Biochemist: What is the target?

Structural biologist: It is the C-terminal domain of gst-36, a probable glutathione S-transferase from Caenorhabditis elegans. The site is a largely helical surface with adjoining loops, mixing hydrophobic and charged side chains.

Biochemist: The binder is a nanobody, and these are the sequences.

Target: NAVDCARLDMIAEVIQEFMSSSGMGKFSRVLLGMIQANKEQFFKENVLPDVEKYAPIVEKFLLENGNNGLLLGDRETWVDVFAAESFSKLIDYGSPDALDAYPHILALINRVFNHPNIKKYVSQRKATPA

Starting nanobody: QVKLEESGGGSVQTGGSLRLTCAASGRTSDIAAMGWFRQAPGKEREFVSGIIFYRGRTGYADSVKGRFTISRDNAKNTVDLQMNSLKPEDTAIYYCAAALVWASKFEGIPFDYWGQGTQVTVSS

Predicted complex (target, then binder):
Amino acid sequence: NAVDCARLDMIAEVIQEFMSSSGMGKFSRVLLGMIQANKEQFFKENVLPDVEKYAPIVEKFLLENGNNGLLLGDRETWVDVFAAESFSKLIDYGSPDALDAYPHILALINRVFNHPNIKKYVSQRKATPA
Amino acid sequence: QVKLEESGGGSVQTGGSLRLTCAASGRTSDIAAMGWFRQAPGKEREFVSGIIFYRGRTGYADSVKGRFTISRDNAKNTVDLQMNSLKPEDTAIYYCAAALVWASKFEGIPFDYWGQGTQVTVSS
């Protein structure tokens, strides 16, 4: 319905804003060597502040959706995949504890990557830093 | 609504091997981590080994590193613990556990589902 469409757009905009933020938006280029930086220091000093700004918002969206493991409704939507792919980079390429304060985001990542259909969709994409 | 069944326990001599299997049934698609715990008589239950389903990261208690190996079979919804070079100190009831959430360290994972346990006895 119209309320769900508006909420979906809001969720997507928050995730996009995170991915375009000053630290997170440069992270893939640092990992690829296109920006000269110590990867661990850049992550701690530039990426984690962006995580601290946006991850609580996404965590709250998950809690507000009845704590059912999804961002919206009762079935997976593309924003669930978008969030899981975006935030999983922090663990895969940043640090394993990057999201320990956000257990619902962690659960979403597991759900998206560990479901047969979602896992197949994700596995067909190249595993490259954003 | 996750049910866990352990198998493979028994008695072996020091230096022997056993393979424990935990089969998960019910709502297995929500499982994020599984692990093995053990409890010797008069002791607290302790973590032995675990596997986080995201990227298959494994962990081991120091006392079993290099001797025990945890593995997962997605197709059968099972997690195995291969126990080699067994010692009398490994004698305990071994419990399979599962969690619907995960964390970077196994100490932070809330294992809410438990099997009934299987006895492992290692004789001199």

How does it sit on the site?

Structural biologist: Every structure and every statement about binding here comes from computation, not experiment. Numbering runs sequentially along each chain, without an antibody scheme.

In CDR1, Asp30 forms a salt bridge with the target's Arg111, while Ile31 and Ala32 meet its Asn110. In CDR2, Tyr54 and Arg55 engage the target's Asp92 and Phe113. Framework Arg72 hydrogen-bonds to the target's Asn114. In CDR3, Trp102 lies against the target's Leu106, and Ser104 against its loop at Pro96, Asp97 and Asp100. Each mutant is compared with the parent, the best design so far.

Biochemist: What does Ser29Phe do in CDR1?

Structural biologist: It is predicted to strengthen binding. Serine only grazes the target's His115, whereas phenylalanine nestles against Arg111, His115 and Ile118 and adds a backbone hydrogen bond to His115. The ring probably covers surface that serine is too small to reach. This mutant becomes the parent.

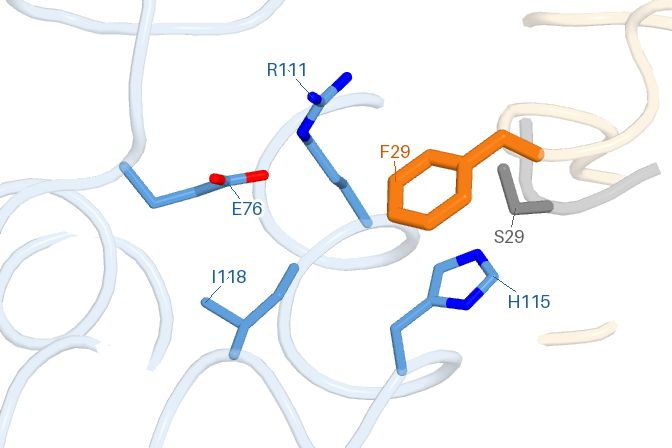
Ser29Phe near the target's Arg111, His115 and Ile118, with the old side chain gray, the new one orange and target residues blue. Throughout, dashed lines are the polar contacts of just the one model drawn; only those that persist from model to model count as bonds in the text.

Biochemist: What about Tyr54Asp in CDR2 with Val101Ile in CDR3?

Structural biologist: Computed binding goes down sharply. Tyr54 lies against the target's Ser88, Asp92, Ile109 and Phe113 and hydrogen-bonds to Asp92. Aspartate only skims that surface and brings a negative charge toward an acidic residue. Ile101, like valine, hardly reaches the target's Pro103. The nanobody's Arg55 gains contacts with Ser88 and Ile91, to no avail. I suspect the lost tyrosine, though the pair cannot prove it.

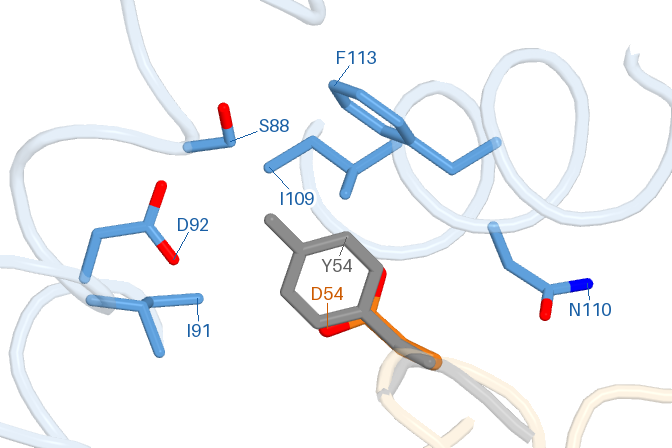
Tyr54Asp beside the target's Ser88, Asp92, Ile109 and Phe113.

Biochemist: And Tyr54Asn alone?

Structural biologist: It is predicted to weaken binding greatly, and the complex can no longer be modelled with confidence. Asparagine is neutral, so removing tyrosine appears costly even without charge repulsion. It is probably too short to replace the ring.

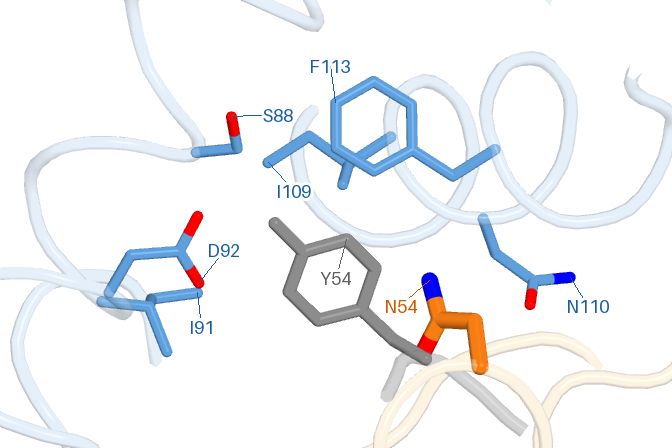
Tyr54Asn with the target's Asp92, Ile109 and Phe113.

Biochemist: How does Phe29Leu fare together with Ser104Tyr in CDR3?

Structural biologist: The pair underperforms badly in silico. Leucine keeps contact with the target's His115 but loses Arg111, Ile118 and the backbone hydrogen bond. Tyr104 retains serine's contacts with the target's Pro96 and Asp97 and its backbone bond to Asp100, but lacks the side-chain bond to Asp100. The nanobody's Trp102 picks up Ile91, yet either loss could outweigh that.

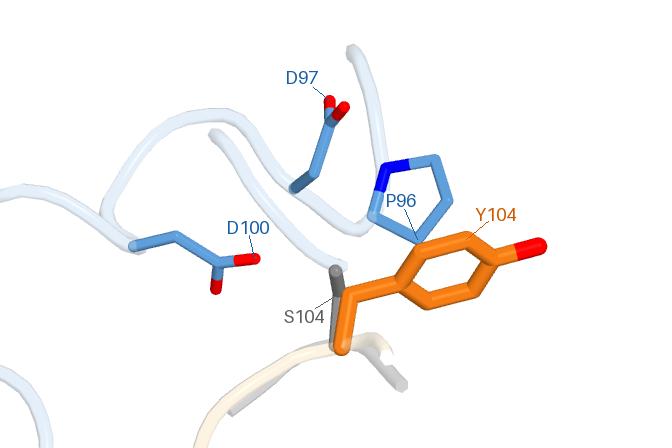
Ser104Tyr next to the target's Pro96, Asp97 and Asp100.

Biochemist: What happens with Phe29Thr?

Structural biologist: Predicted affinity decreases. Threonine makes no lasting contact where the ring meets the target's Arg111, His115 and Ile118. Like the original serine, it seems too small.

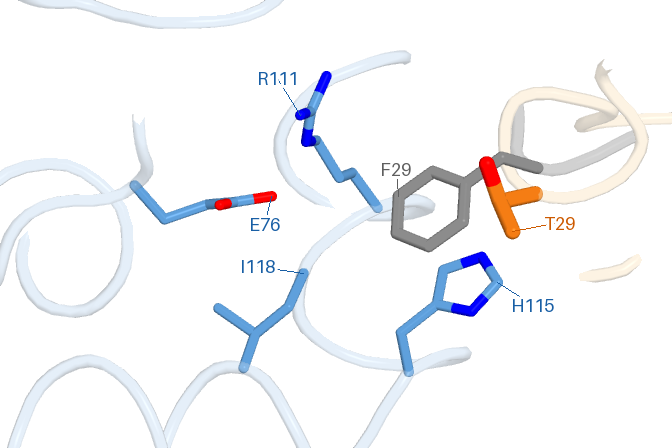
Phe29Thr near the target's Arg111, His115 and Ile118.

Biochemist: And a charge there, Phe29Asp?

Structural biologist: That is computed to be unfavorable. Aspartate keeps the contact and backbone hydrogen bond with the target's His115, but loses Ile118 and Arg111, forming no salt bridge with the latter. Holding His115 alone apparently cannot replace the ring's broader coverage.

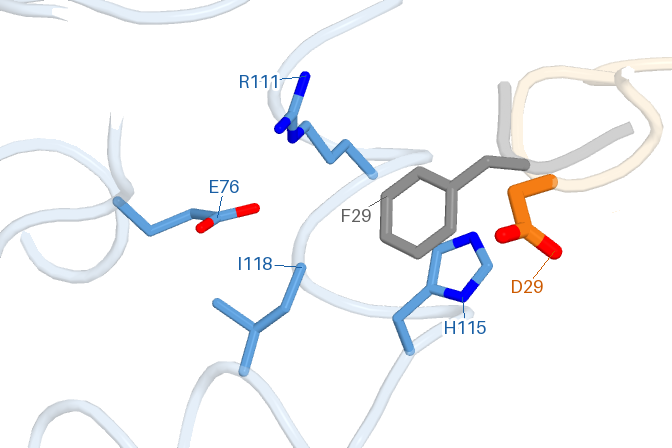
Phe29Asp with the target's Glu76, Arg111, His115 and Ile118.

Biochemist: What does Ser104Arg do?

Structural biologist: Predicted affinity decreases steeply, with no reliable placement of the nanobody. Arginine might seem a natural partner for the target's Asp97 and Asp100. But serine sits close enough to bond to Asp100 through both backbone and hydroxyl, so a long side chain may not fit.

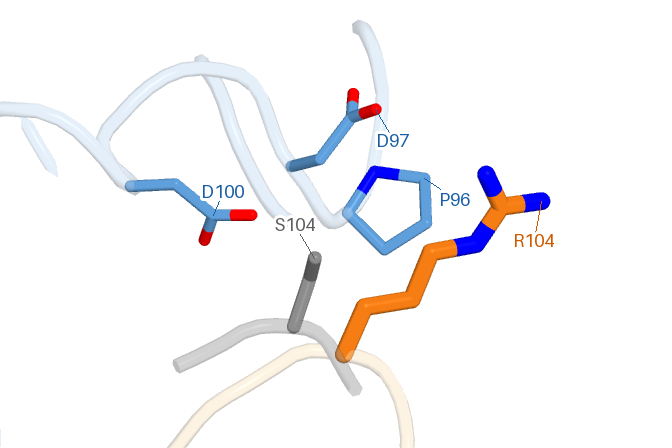
Ser104Arg alongside the target's Pro96, Asp97 and Asp100.

Biochemist: How about Ser104Asn?

Structural biologist: It is computed to be strongly unfavorable. Asparagine preserves the contacts with the target's Pro96 and Asp97 and the backbone bond to Asp100, but loses the side-chain bond. New contacts from the nanobody's Val101 and Trp102 do not compensate. That points to serine's precisely placed hydroxyl.

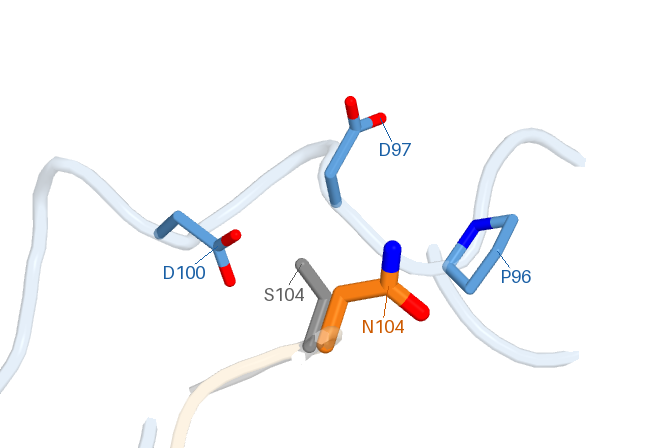
Ser104Asn by the target's Pro96, Asp97 and Asp100.

Biochemist: What comes of Phe53Asn in CDR2 with Trp102Phe in CDR3?

Structural biologist: Computed binding goes down. Position 53 only brushes the target's Asn110 and Asn114 with either side chain. Phe102 gives up tryptophan's hydrogen bond to the Leu106 backbone but touches Ile91, Leu106 and Asn110. Elsewhere in the nanobody, Tyr54 gains contact with Ile91, while Arg72 loses its bond to Asn114. Either substitution could be responsible for the decline.

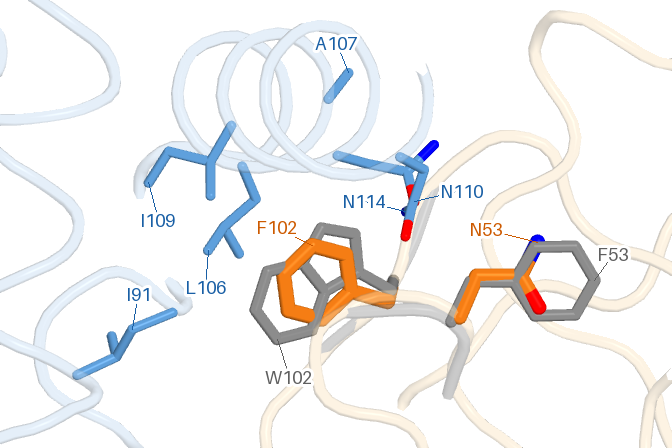
Trp102Phe and Phe53Asn with the target's Ile91, Leu106, Asn110 and Asn114.

Biochemist: And Asp30Ser, in CDR1?

Structural biologist: This mutant underperforms in silico. The salt bridge to the target's Arg111 disappears, and serine makes only a glancing contact with Asn110. The charge pair therefore seems to contribute.

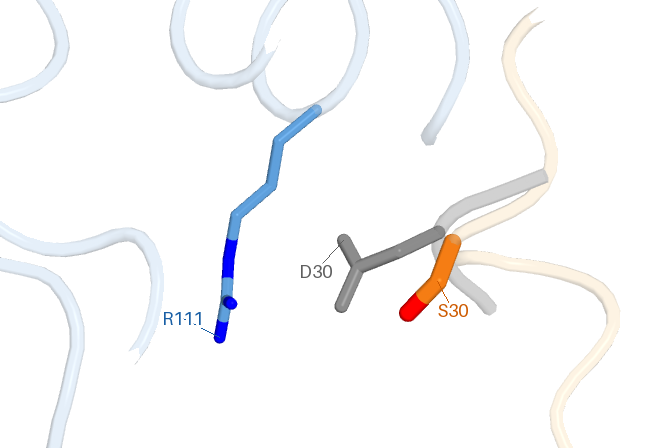
Asp30Ser near the target's Arg111.

Biochemist: What does Tyr54Ile give?

Structural biologist: Computed binding goes down a long way, and the modelled arrangement is uncertain. Isoleucine could in principle suit the target's Ile109 and Phe113, but it has neither a flat ring nor a hydroxyl for Asp92. Taken with aspartate and asparagine, this suggests the position needs tyrosine's combination of reach, shape and hydrogen bonding.

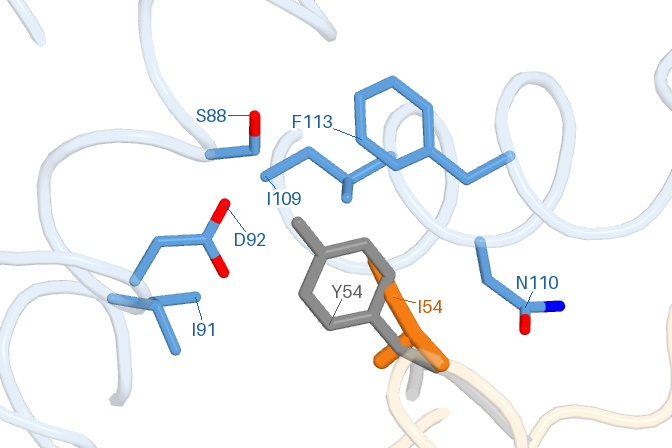
Tyr54Ile among the target's Asp92, Ile109 and Phe113.

Biochemist: And isoleucine in CDR3, Ser104Ile?

Structural biologist: It is predicted to weaken binding severely, leaving no trustworthy model of the contacts. Presumably a branched hydrocarbon suits this acidic loop poorly, and it cannot replace serine's side-chain bond to the target's Asp100.

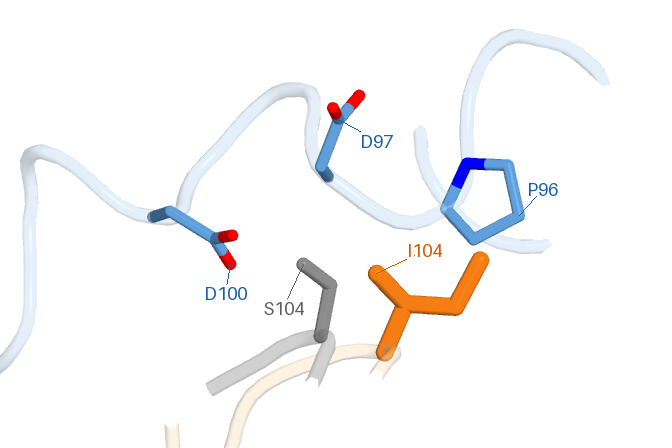
Ser104Ile with the target's Pro96, Asp97 and Asp100.

Biochemist: What about Ser104Thr?

Structural biologist: Predicted affinity decreases greatly here too, and the nanobody's placement is again in doubt. Threonine keeps a hydroxyl, so that group alone is not enough. Its extra methyl may crowd the target's loop or turn the hydroxyl away from Asp100.

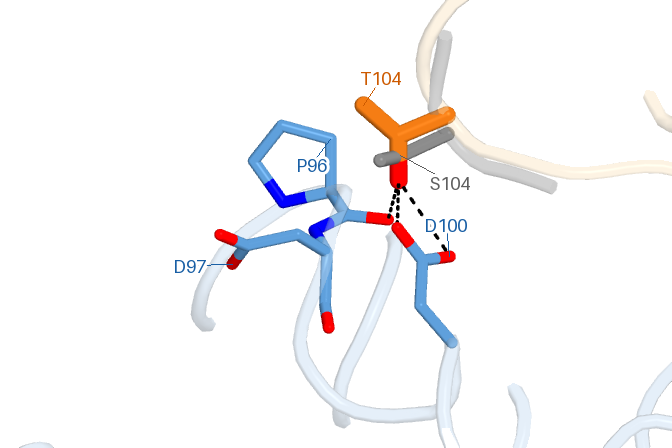
Ser104Thr beside the target's Pro96, Asp97 and Asp100.

Biochemist: How does Arg55Ile in CDR2 do with Trp102Tyr?

Structural biologist: The combination is computed to be highly unfavorable, with no dependable structure to inspect. In the parent, Arg55 forms a salt bridge with the target's Asp92 and leans on Phe113, while Trp102 bonds to the Leu106 backbone. Isoleucine cannot make that salt bridge, but I cannot separate its effect from the tyrosine's.

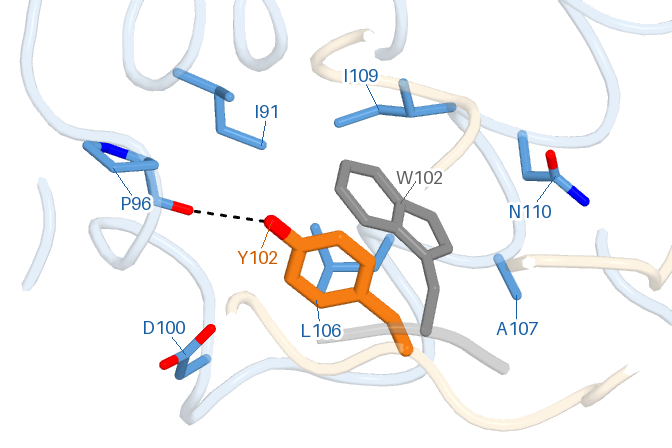
Trp102Tyr near the target's Ile91, Leu106 and Asn110.

Biochemist: What about Phe29Tyr with Ala103Ser in CDR3?

Structural biologist: The pair is predicted to weaken binding. Tyrosine stays against the target's Arg111 and His115 and gains a hydrogen bond to Glu76, but loses Ile118 and the backbone bond to His115. Ser103, like alanine, scarcely meets the target's Asp100 and Leu106. The new bond may pull the ring out of position, though a contribution from serine remains possible.

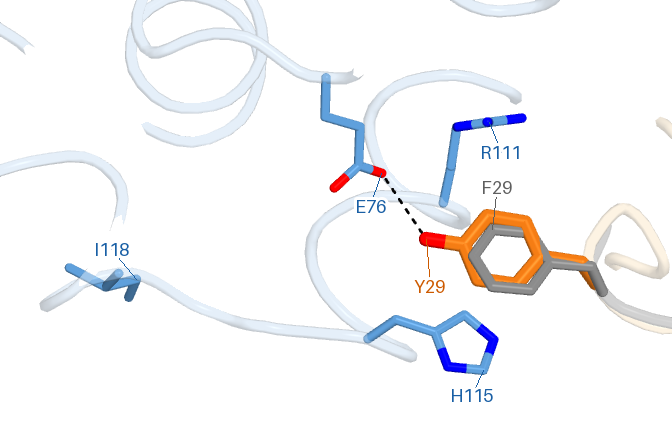
Phe29Tyr with the target's Glu76, Arg111, His115 and Ile118.

Biochemist: And Glu107Gly, further along CDR3?

Structural biologist: Computed binding is essentially unchanged. Neither glutamate nor glycine makes a persistent contact with the target, which probably explains the tolerance. The nanobody's Val101 settles against the target's Pro103 without clear benefit. The parent still carries only Ser29Phe.

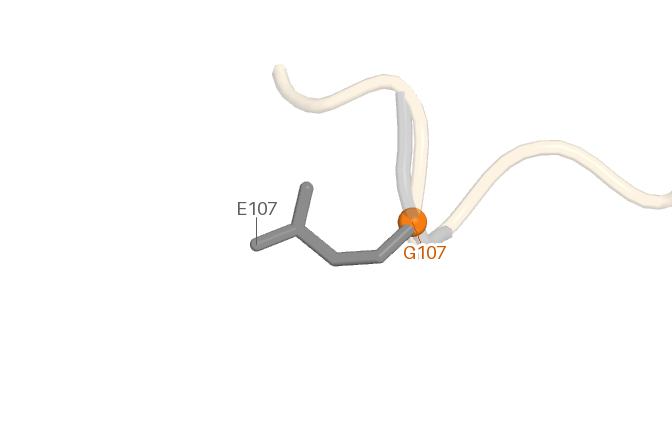
Glu107Gly, with no target residue close enough to be drawn.

Biochemist: What happens when Phe29Leu is paired with Phe53Lys?

Structural biologist: The mutant underperforms in silico by a wide margin. Leu29 again touches only the target's His115. Lys53 comes against the target's Asn114, while the nanobody's Arg72 loses its hydrogen bond to that residue. The same bond vanishes in the mutant containing Phe53Asn, so Phe53 may help position Arg72, although neither mutant changes Phe53 alone.

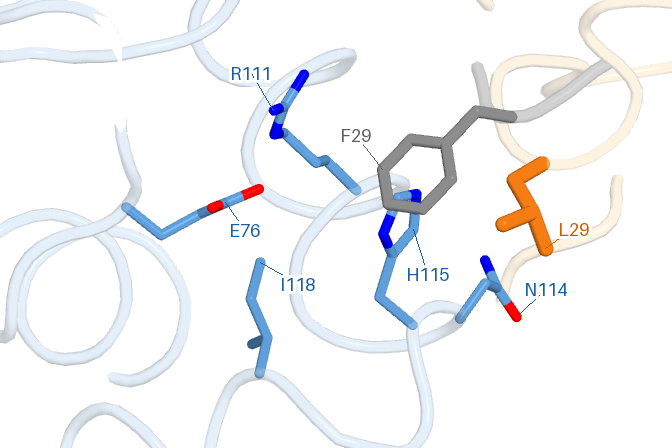
Phe29Leu near the target's Arg111, Asn114, His115 and Ile118.

Biochemist: And Val101Thr with Trp102Phe?

Structural biologist: Predicted affinity increases, and this becomes the parent. Valine hardly reaches the target's Pro103, whereas threonine, similar in size but bearing a hydroxyl, rests against Pro103 and Ala107 and hydrogen-bonds to their backbone. Phe102 again trades the bond to Leu106 for contact with Ile91, Leu106 and Asn110, and the nanobody's Tyr54 gains Ile91.

Phe102 makes the same contacts in the earlier pairing with Phe53Asn, so its partner seems to matter. Threonine's new bonds are a plausible source of the gain, but neither substitution appears alone.

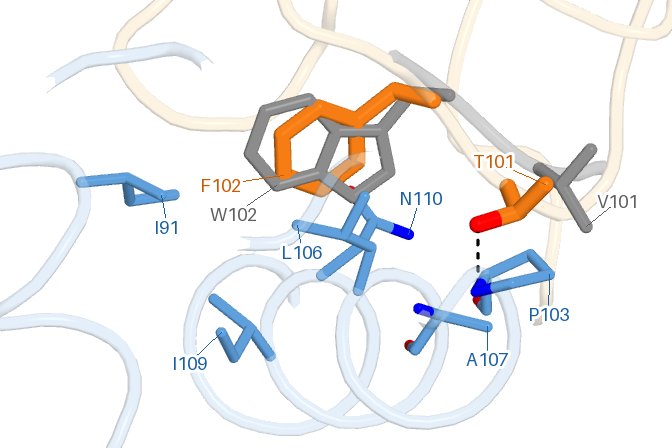
Val101Thr and Trp102Phe with the target's Ile91, Pro103, Leu106, Ala107 and Asn110.

Biochemist: Which design is best overall?

Structural biologist: The one carrying Ser29Phe, Val101Thr and Trp102Phe. It far outperforms the starting nanobody in silico, and its interface is modelled with confidence.

Final nanobody: QVKLEESGGGSVQTGGSLRLTCAASGRTFDIAAMGWFRQAPGKEREFVSGIIFYRGRTGYADSVKGRFTISRDNAKNTVDLQMNSLKPEDTAIYYCAAALTFASKFEGIPFDYWGQGTQVTVSS

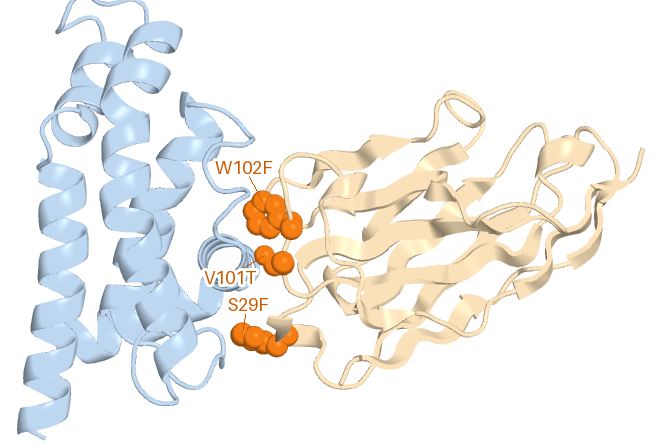
The whole final complex, with the target pale blue, the nanobody pale orange and the side chains that differ from the start as orange spheres.

Biochemist: So what does this target want from a binder?

Structural biologist: The predictions favor phenylalanine at nanobody position 29, covering the target's Arg111, His115 and Ile118, with Asp30 beside it pairing with Arg111. They favor tyrosine at 54, whose ring meets the target's Ile91, Ile109 and Phe113 while its hydroxyl bonds to Asp92. In CDR3, they favor Thr101 and Phe102 together, one bonding to the target's helical backbone and the other lying against Ile91 and Leu106. Position 104 calls for serine, small and able to bond to the target's Asp100.

On less direct evidence, they favor keeping Arg55 for the target's Asp92, and Phe53 and Arg72 near its Asn114. Nanobody position 107 tolerates glycine. The changes to avoid are small side chains at 29, loss of the charge at 30, loss of tyrosine at 54, and anything bulkier than serine at 104, even threonine.